The binder covers a largely polar patch on a winged helix-turn-helix transcriptional regulator. Helices of the target present arginine, histidine and lysine side chains, an adjoining loop offers asparagines and a leucine, and further loop and strand residues line the edge.

Target sequence: MIVKDSKDVEYDSKNARRIMEVLDLSERGMTISELAKALNLNRHTVTKICERLLLEKKIDYDEKGPAKIFYSIGPSKFVAKIQVSPIEYLWIDVFKNPKYKGEEPFVRINQTKHDNLIRMENKFRSVGAVAIKKSQIADLIKILKSVAEKEFGIKVD

The starting design is a minibinder of 83 residues: NDIYPFKEIIEDWELFLKQTVEALDEAETLEEKQAVIADLKEGFEWFKAETEEAGRREGLEGEAARKIAEYRREANRIKARVQ

In silico complex, binder last:
């Protein structure tokens, strides 16, 4: 799913940082209600930001009964970016030690667009991200090589 | 448990409106103000849905309808500030 880039998401960048800071310190995670109360934010704002952070693969959640418990995924290492248009990039990060519940290492591919109508410090907006687990990387490479060769005539060395 | 009681939704709507006005006052360009109004429109639909669900859950369907009408009037007044 690709999240449409918008300027109203930009005005929430301070609150996104505040949510990440609280989640980074939380060992047990937090619900939307707990985040809203801790930060004195309305639930619509918290829900919208958490949906974006989920799409960016910066947080995830576990279900405990009817409640979603959000948590920070943990630190990443930037590996590369690929420019796909004048305003669009794919970012490749590695999560070698995911924070939560023995999750296996994974690669994140995050697609962003520049928004040149917004403050310089927050130029990039995610349009979506995927996580490829370590155990699945070799299969994905083989499939993409086959697609490149058979569908597009691209030689992959 | 993340149940959203009717009374809390109303309180959060009031906080949302306050924070929307603050964002409008801080916005420097027309494009920034239009982004705040887009969020206000999306927020109205979100609070409407939550109010309807809580109204059904708590047996307050009539009051939910009245509050949603109030939300709409309040949102429209704020939208009018941005031509």
């Amino acid at each position: 799913m690709i999240v449409k880039d918008s300027k109203d998401v930009e005005y929430d960048s301070k609150n996104a940082r505040r949510i990440m800071e609280v989640l980074d310190l939380s060992e047990r995670g937090m619900t939307i209600s707990e985040l809203a109360k801790a930060l004195n934010l309305n639930r619509h704002t918290v829900t919208k930001i958490c949906e974006r952070l989920l799409l960016e693969k910066k947080i995830d959640y576990d279900e405990k009964g009817p409640a979603k418990i959000f948590y920070s995924i943990g630190p990443s290492k930037f590996v590369a970016k690929i420019q796909v248009s004048p305003i669009e990039y794919l970012w490749i990060d590695v999560f070698k030690n995911p924070k939560y519940k023995g999750e296996e290492p994974f690669v994140r591919i995050n697609q962003t667009k520049h928004d040149n109508l917004i403050r310089m410090e927050n130029k990039f907006r995610s349009v979506g991200a995927v996580a490829i687990k370590k155990s699945q990387i070799a299969d994905l490479i083989k499939i993409l090589k086959s697609v490149a060769e058979k569908e597009f005539g691209i030689k992959v060395d | 448990n993340d149940i959203y009681p009717f009374k809390e939704i109303i309180e959060d709507w009031e906080l949302f409106l306050k924070q929307t006005v603050e964002a409008l006052d801080e916005a420097e360009t027309l494009e920034e103000k239009q982004a705040v109004i887009a969020d206000l429109k999306e927020g109205f639909e979100w609070f409407k849905a939550e109010t309807e669900e809580a109204g059904r859950r708590e047996g307050l369907e009539g009051e939910a309808a009245r509050k949603i009408a109030e939300y709409r009037r309040e949102a429209n007044r704020i939208k009018a500030r941005v031509q």

Its N-terminal loop lies by target S33 and R43, helix 1 runs along target N40 to R43, and helix 2 faces target R43, H44 and K48. All structures and binding effects here are computational estimates that experiments would have to confirm. Each design is built from the reference, the best design so far, and compared with it.

## Design 1: W46Y

W46Y is predicted to weaken binding. In the starting design, W46 on helix 2 rests against target R43 and H44. Tyrosine is also aromatic, but its smaller ring may cover these side chains less well. The variant has no reliable pose in which to check this.

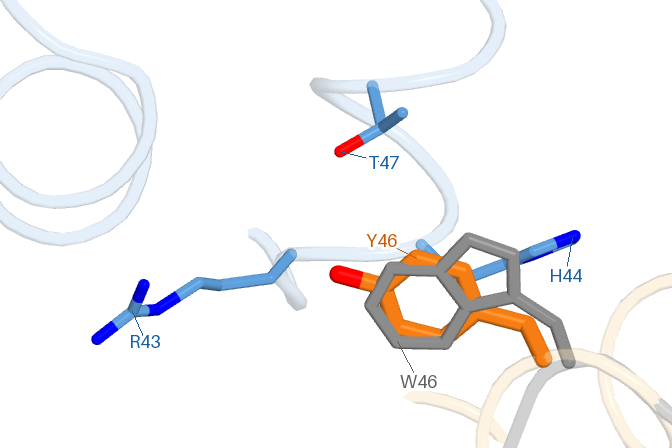
W46Y overlaid on the reference pose, with the old side chain in gray, the new one in orange and target R43, H44 and T47 in blue. Only one of the repeated predictions is pictured each time, with dashes for its possible hydrogen bonds; only those that persist from model to model count as bonds in the text.

## Design 2: E32G

With E32G, predicted binding is much weaker. The swap removes a salt bridge between helix 2 and target R119, and the binder can no longer be placed with confidence. Beyond the lost charge, glycine's flexibility may destabilize the helix.

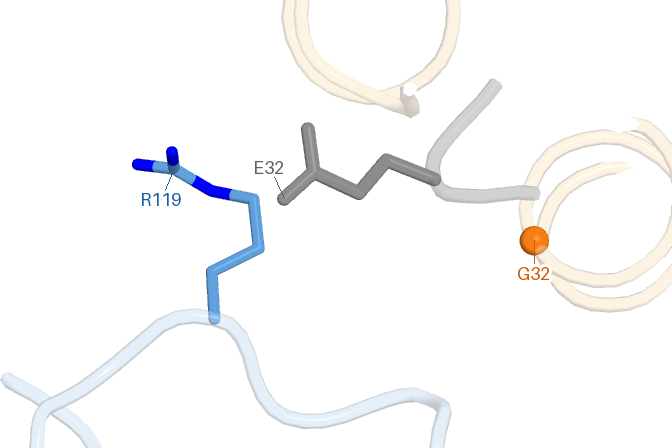
E32G beside target R119.

## Design 3: D39F

D39F is predicted to weaken binding greatly. D39 on helix 2 pairs with the positive charge of target K48, which phenylalanine cannot do. The new pose is uncertain, but a bulky nonpolar ring is probably a poor match for this charged spot.

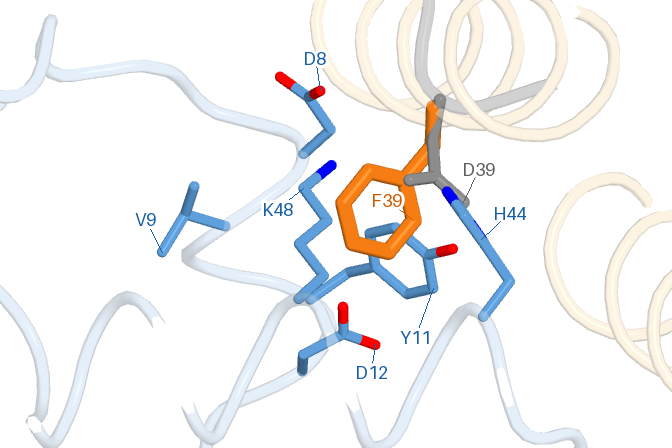
D39F overlaid on the reference pose, near target residues including Y11, H44 and K48.

## Design 4: F47Y

F47Y is predicted to strengthen binding. F47 on helix 2 lies against target H44. Tyrosine keeps that contact and adds hydrogen bonds to target N42 and the backbone of R43 and H44. The gain probably comes from its hydroxyl, which reaches polar groups that the bare ring cannot engage.

The binder also shifts. Its D2 gives up a salt bridge with target R43 and meets P66, while binder D12 settles against target R43 and binder E42 against target H44. This design becomes the reference.

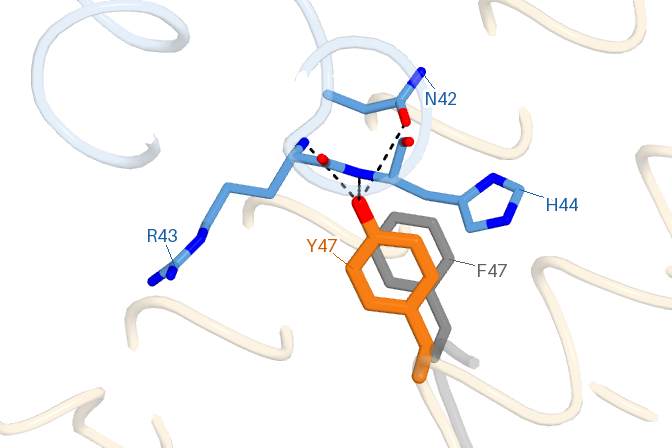
F47Y with target N42, R43 and H44.

## Design 5: A23N/Y47T

Predicted binding is much weaker with A23N/Y47T, and no dependable pose emerges. A23 on helix 1 has no consistent contact with the target, whereas Y47 engages target N42, R43 and H44. Threonine is probably too short to stand in for tyrosine, although asparagine may also disturb helix 1. The two effects cannot be separated.

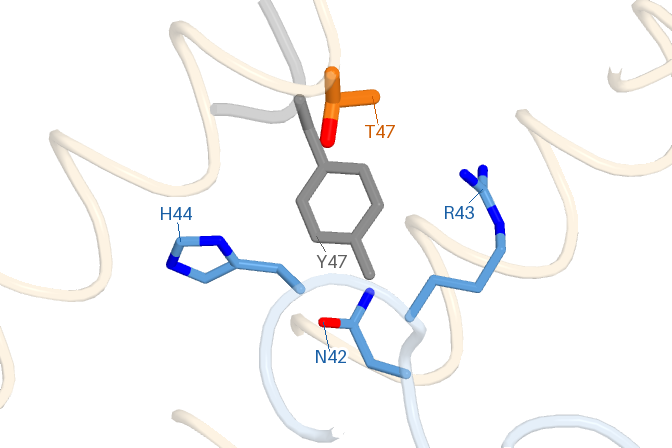
Y47T with target N42, R43 and H44.

## Design 6: D2Y/D12N

D2Y/D12N is predicted to weaken binding sharply. In the reference, loop residue D2 touches target P66, and D12 on helix 1 sits against target N42 and R43, hydrogen bonding to the R43 backbone. Both swaps remove negative charge near that arginine, which may explain the loss. The pose is unresolved, and neither swap can be blamed alone.

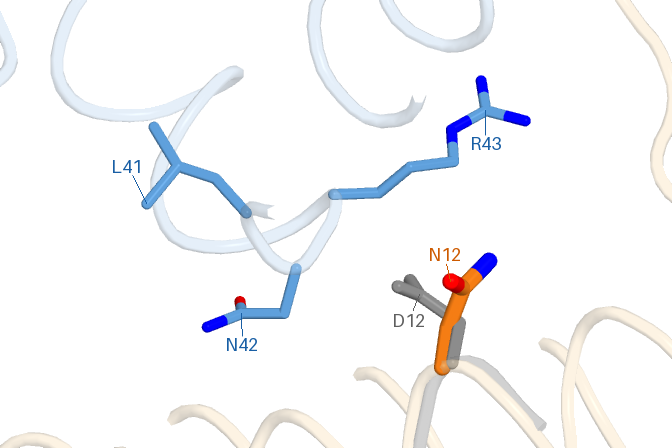
D12N overlaid on the reference pose, with target L41, N42 and R43.

## Design 7: F16D

F16D makes predicted binding much weaker. F16 on helix 1 lies against target N42, and the aspartate variant yields no trustworthy pose. A small charged group presumably cannot supply the ring's packing surface, even beside a polar target residue.

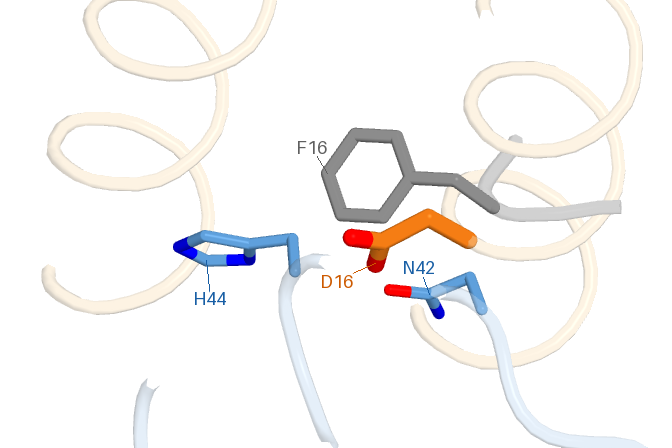
F16D with target N42 and H44.

## Design 8: D2E/E42A

Predicted binding is stronger with D2E/E42A. Where D2 touches only target P66, the longer E2 contacts target T31 and S33, hydrogen bonds to T31 and the S33 backbone, and forms a salt bridge with R43. On helix 2, A42 only grazes target H44, against which E42 rested. The pose moves, and binder Y47 loses its hydrogen bond to the target R43 backbone.

Glutamate's extra reach at position 2 is a plausible cause, but this design does not isolate it. Both swaps pass into the reference.

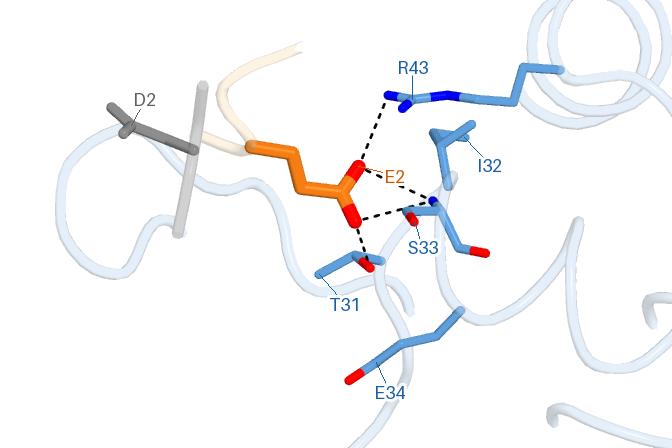
D2E with the earlier binder overlaid on the new pose, near target T31 to E34 and R43.

## Design 9: E2W

E2W is predicted to weaken binding. Tryptophan leans on target P66 and abandons glutamate's contacts with T31, S33 and R43. Nonpolar contact at the edge of the site apparently does not repay the lost hydrogen bonds and charge pairing.

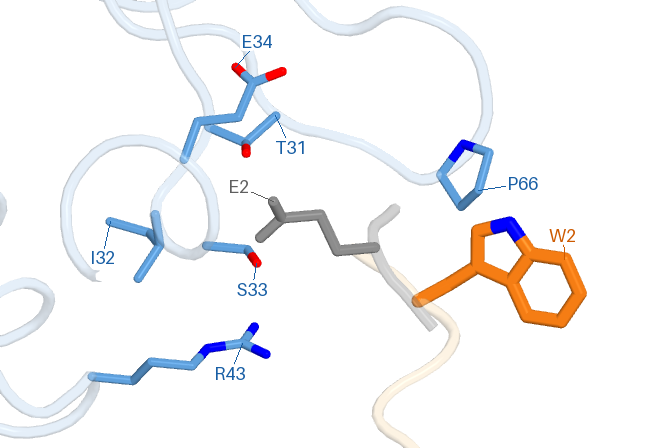
E2W among target residues including T31, S33, R43 and P66.

## Design 10: E2G/Y4Q

With E2G/Y4Q, predicted binding is far weaker. The binder shifts, and G2 merely brushes target P66 and A67, losing glutamate's polar contacts. Q4 stays against target R43, as Y4 does in the reference, and adds a hydrogen bond to S33. Losing both an acid and an aromatic ring may leave the loop poorly anchored, though each swap's share is unknown.

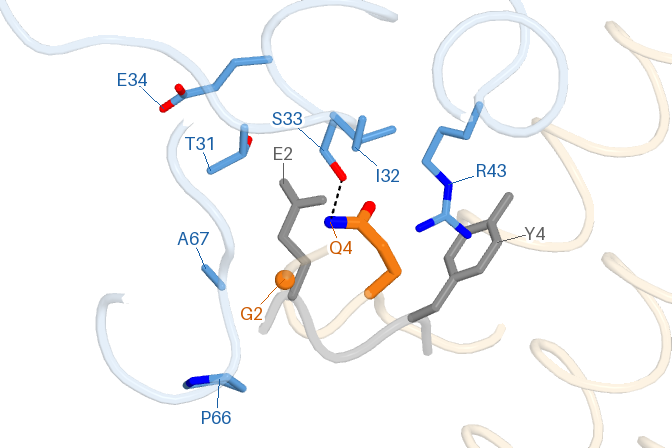
E2G/Y4Q among target residues including T31, S33, R43, P66 and A67.

## Design 11: Q19L

Q19L is predicted to weaken binding greatly. Q19 on helix 1 hydrogen bonds to the backbone of target N40 and N42 and to the N42 side chain. Leucine has similar bulk but no polar group to make these bonds, which is the likely problem. The variant cannot be positioned reliably.

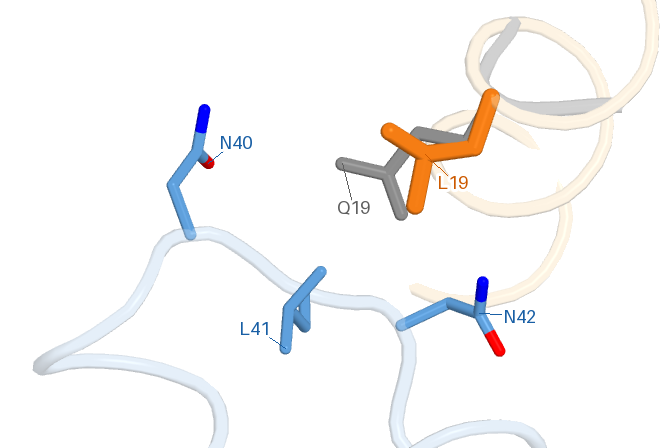
Q19L overlaid on the reference pose, with target N40, L41 and N42.

## Design 12: L15F

L15F gives weaker predicted binding. L15 on helix 1 nestles against target L41 and N42, and phenylalanine extends that contact to N40. Elsewhere, binder E2 loses its salt bridge with target R43. The larger ring may disturb the overall fit even as it touches more of the target.

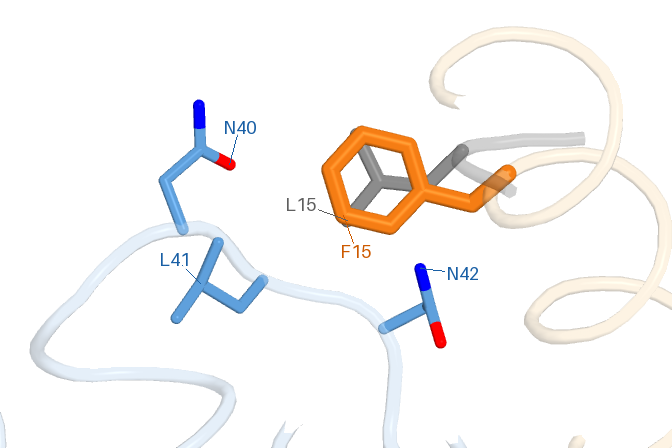
L15F with target N40, L41 and N42.

## Design 13: A42E

A42E, which restores the starting residue, is predicted to strengthen binding. In place of alanine's faint contact with target H44, glutamate forms a salt bridge with K48. As the pose adjusts, binder Y4 meets target S33, binder F16 meets target H44, and binder D12 gains a salt bridge with target R43. Binder E2 loses its own bridge to R43 and its hydrogen bond to target T31.

Better charge pairing along the helices seems to outweigh those losses. This design becomes the reference, keeping D2E and F47Y.

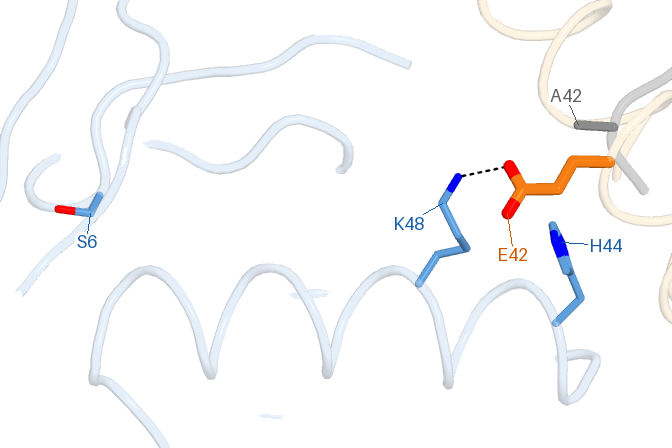
A42E with target S6, H44 and K48.

## Design 14: F16M

Predicted binding is weaker with F16M. Methionine keeps the contact with target N42 but not H44, and the binder moves. Its E2 gains hydrogen bonds to target T31 and S33, but its Y4 leaves S33, and its D12 and E50 lose their salt bridges with target R43. The rigid ring may seat helix 1 better than a flexible chain does.

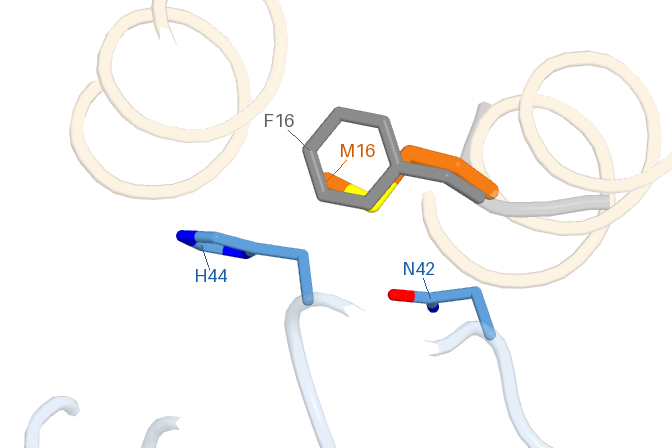
F16M with target N42 and H44.

## Design 15: D12Q

D12Q is predicted to weaken binding sharply. Glutamine still touches target R43 and hydrogen bonds to its backbone, but the salt bridge and the N42 contact disappear. In the shifted pose, binder Y4 also leaves target S33. This suggests that a short, charged side chain matters here, consistent with the design containing D12N.

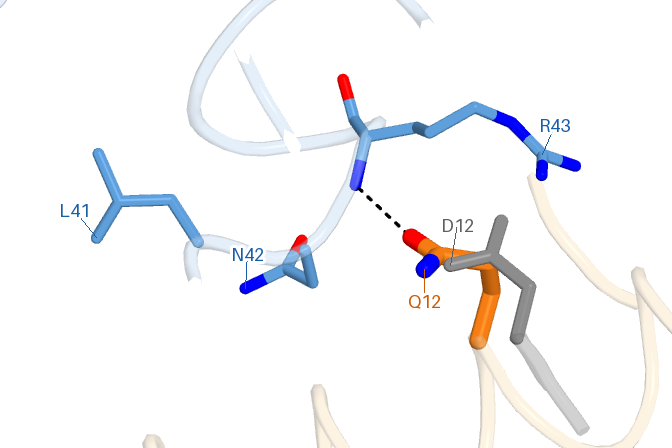
D12Q with target L41, N42 and R43.

## Design 16: Q19E

With Q19E, predicted binding is much weaker and the pose is uncertain. Glutamate has nearly the shape of glutamine, but it is charged and cannot donate hydrogen bonds. Together with Q19L, this suggests that target N40 and N42 call for an amide, which both donates and accepts them.

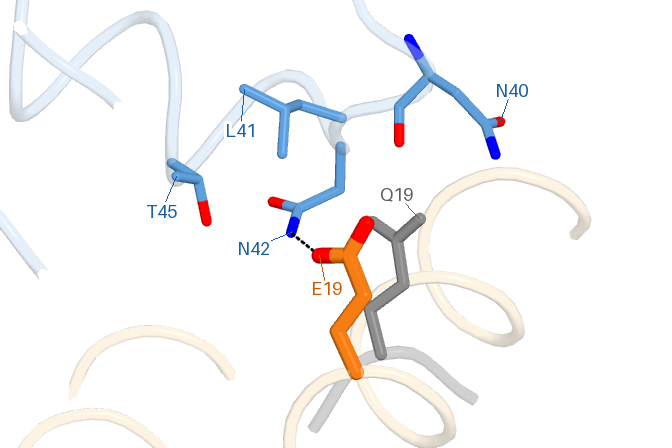
Q19E with target N40, L41, N42 and T45.

## The final design

Design 13 is the best overall. It differs from the start by D2E/F47Y, its predicted binding is much stronger, and its interface is modelled with confidence.

Final sequence: NEIYPFKEIIEDWELFLKQTVEALDEAETLEEKQAVIADLKEGFEWYKAETEEAGRREGLEGEAARKIAEYRREANRIKARVQ

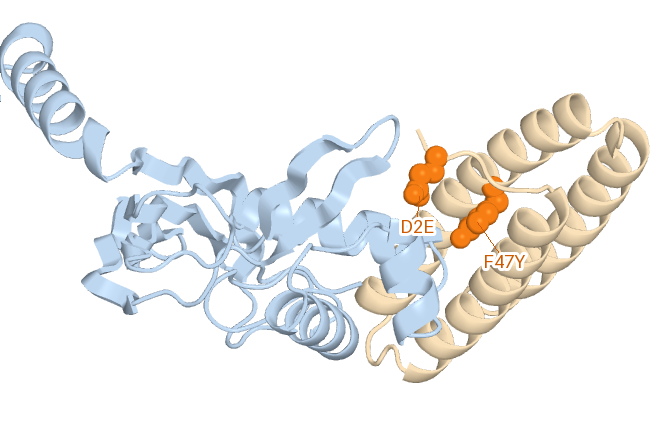
The final complex, with the target in pale blue, the binder in pale orange and the side chains changed by D2E/F47Y as orange spheres.

## What this target wants

The predictions favor a binder that surrounds target N42, R43 and H44 with aromatic rings and well-placed hydrogen bonding groups. On helix 2, that means tyrosine at 47 to reach the target backbone and tryptophan at 46 for broad contact. On helix 1, it means leucine at 15, phenylalanine at 16 and glutamine at 19.

Around this core, the predictions favor acids: binder D12 and E50 pair with target R43, and binder E42 with target K48. Binder E32 and D39 are also worth keeping, although the final contacts do not explain why. In the binder's loop, E2 and Y4 are the preferred pair, but the partners of E2 vary with the pose, and it ends up simply resting against target A67.

The changes to avoid are removing the charge at binder position 12, replacing the amide at 19, trading the rings at 16, 46 or 47 for smaller side chains, putting glycine at 32, and adding bulky aromatics at 2, 15 or 39.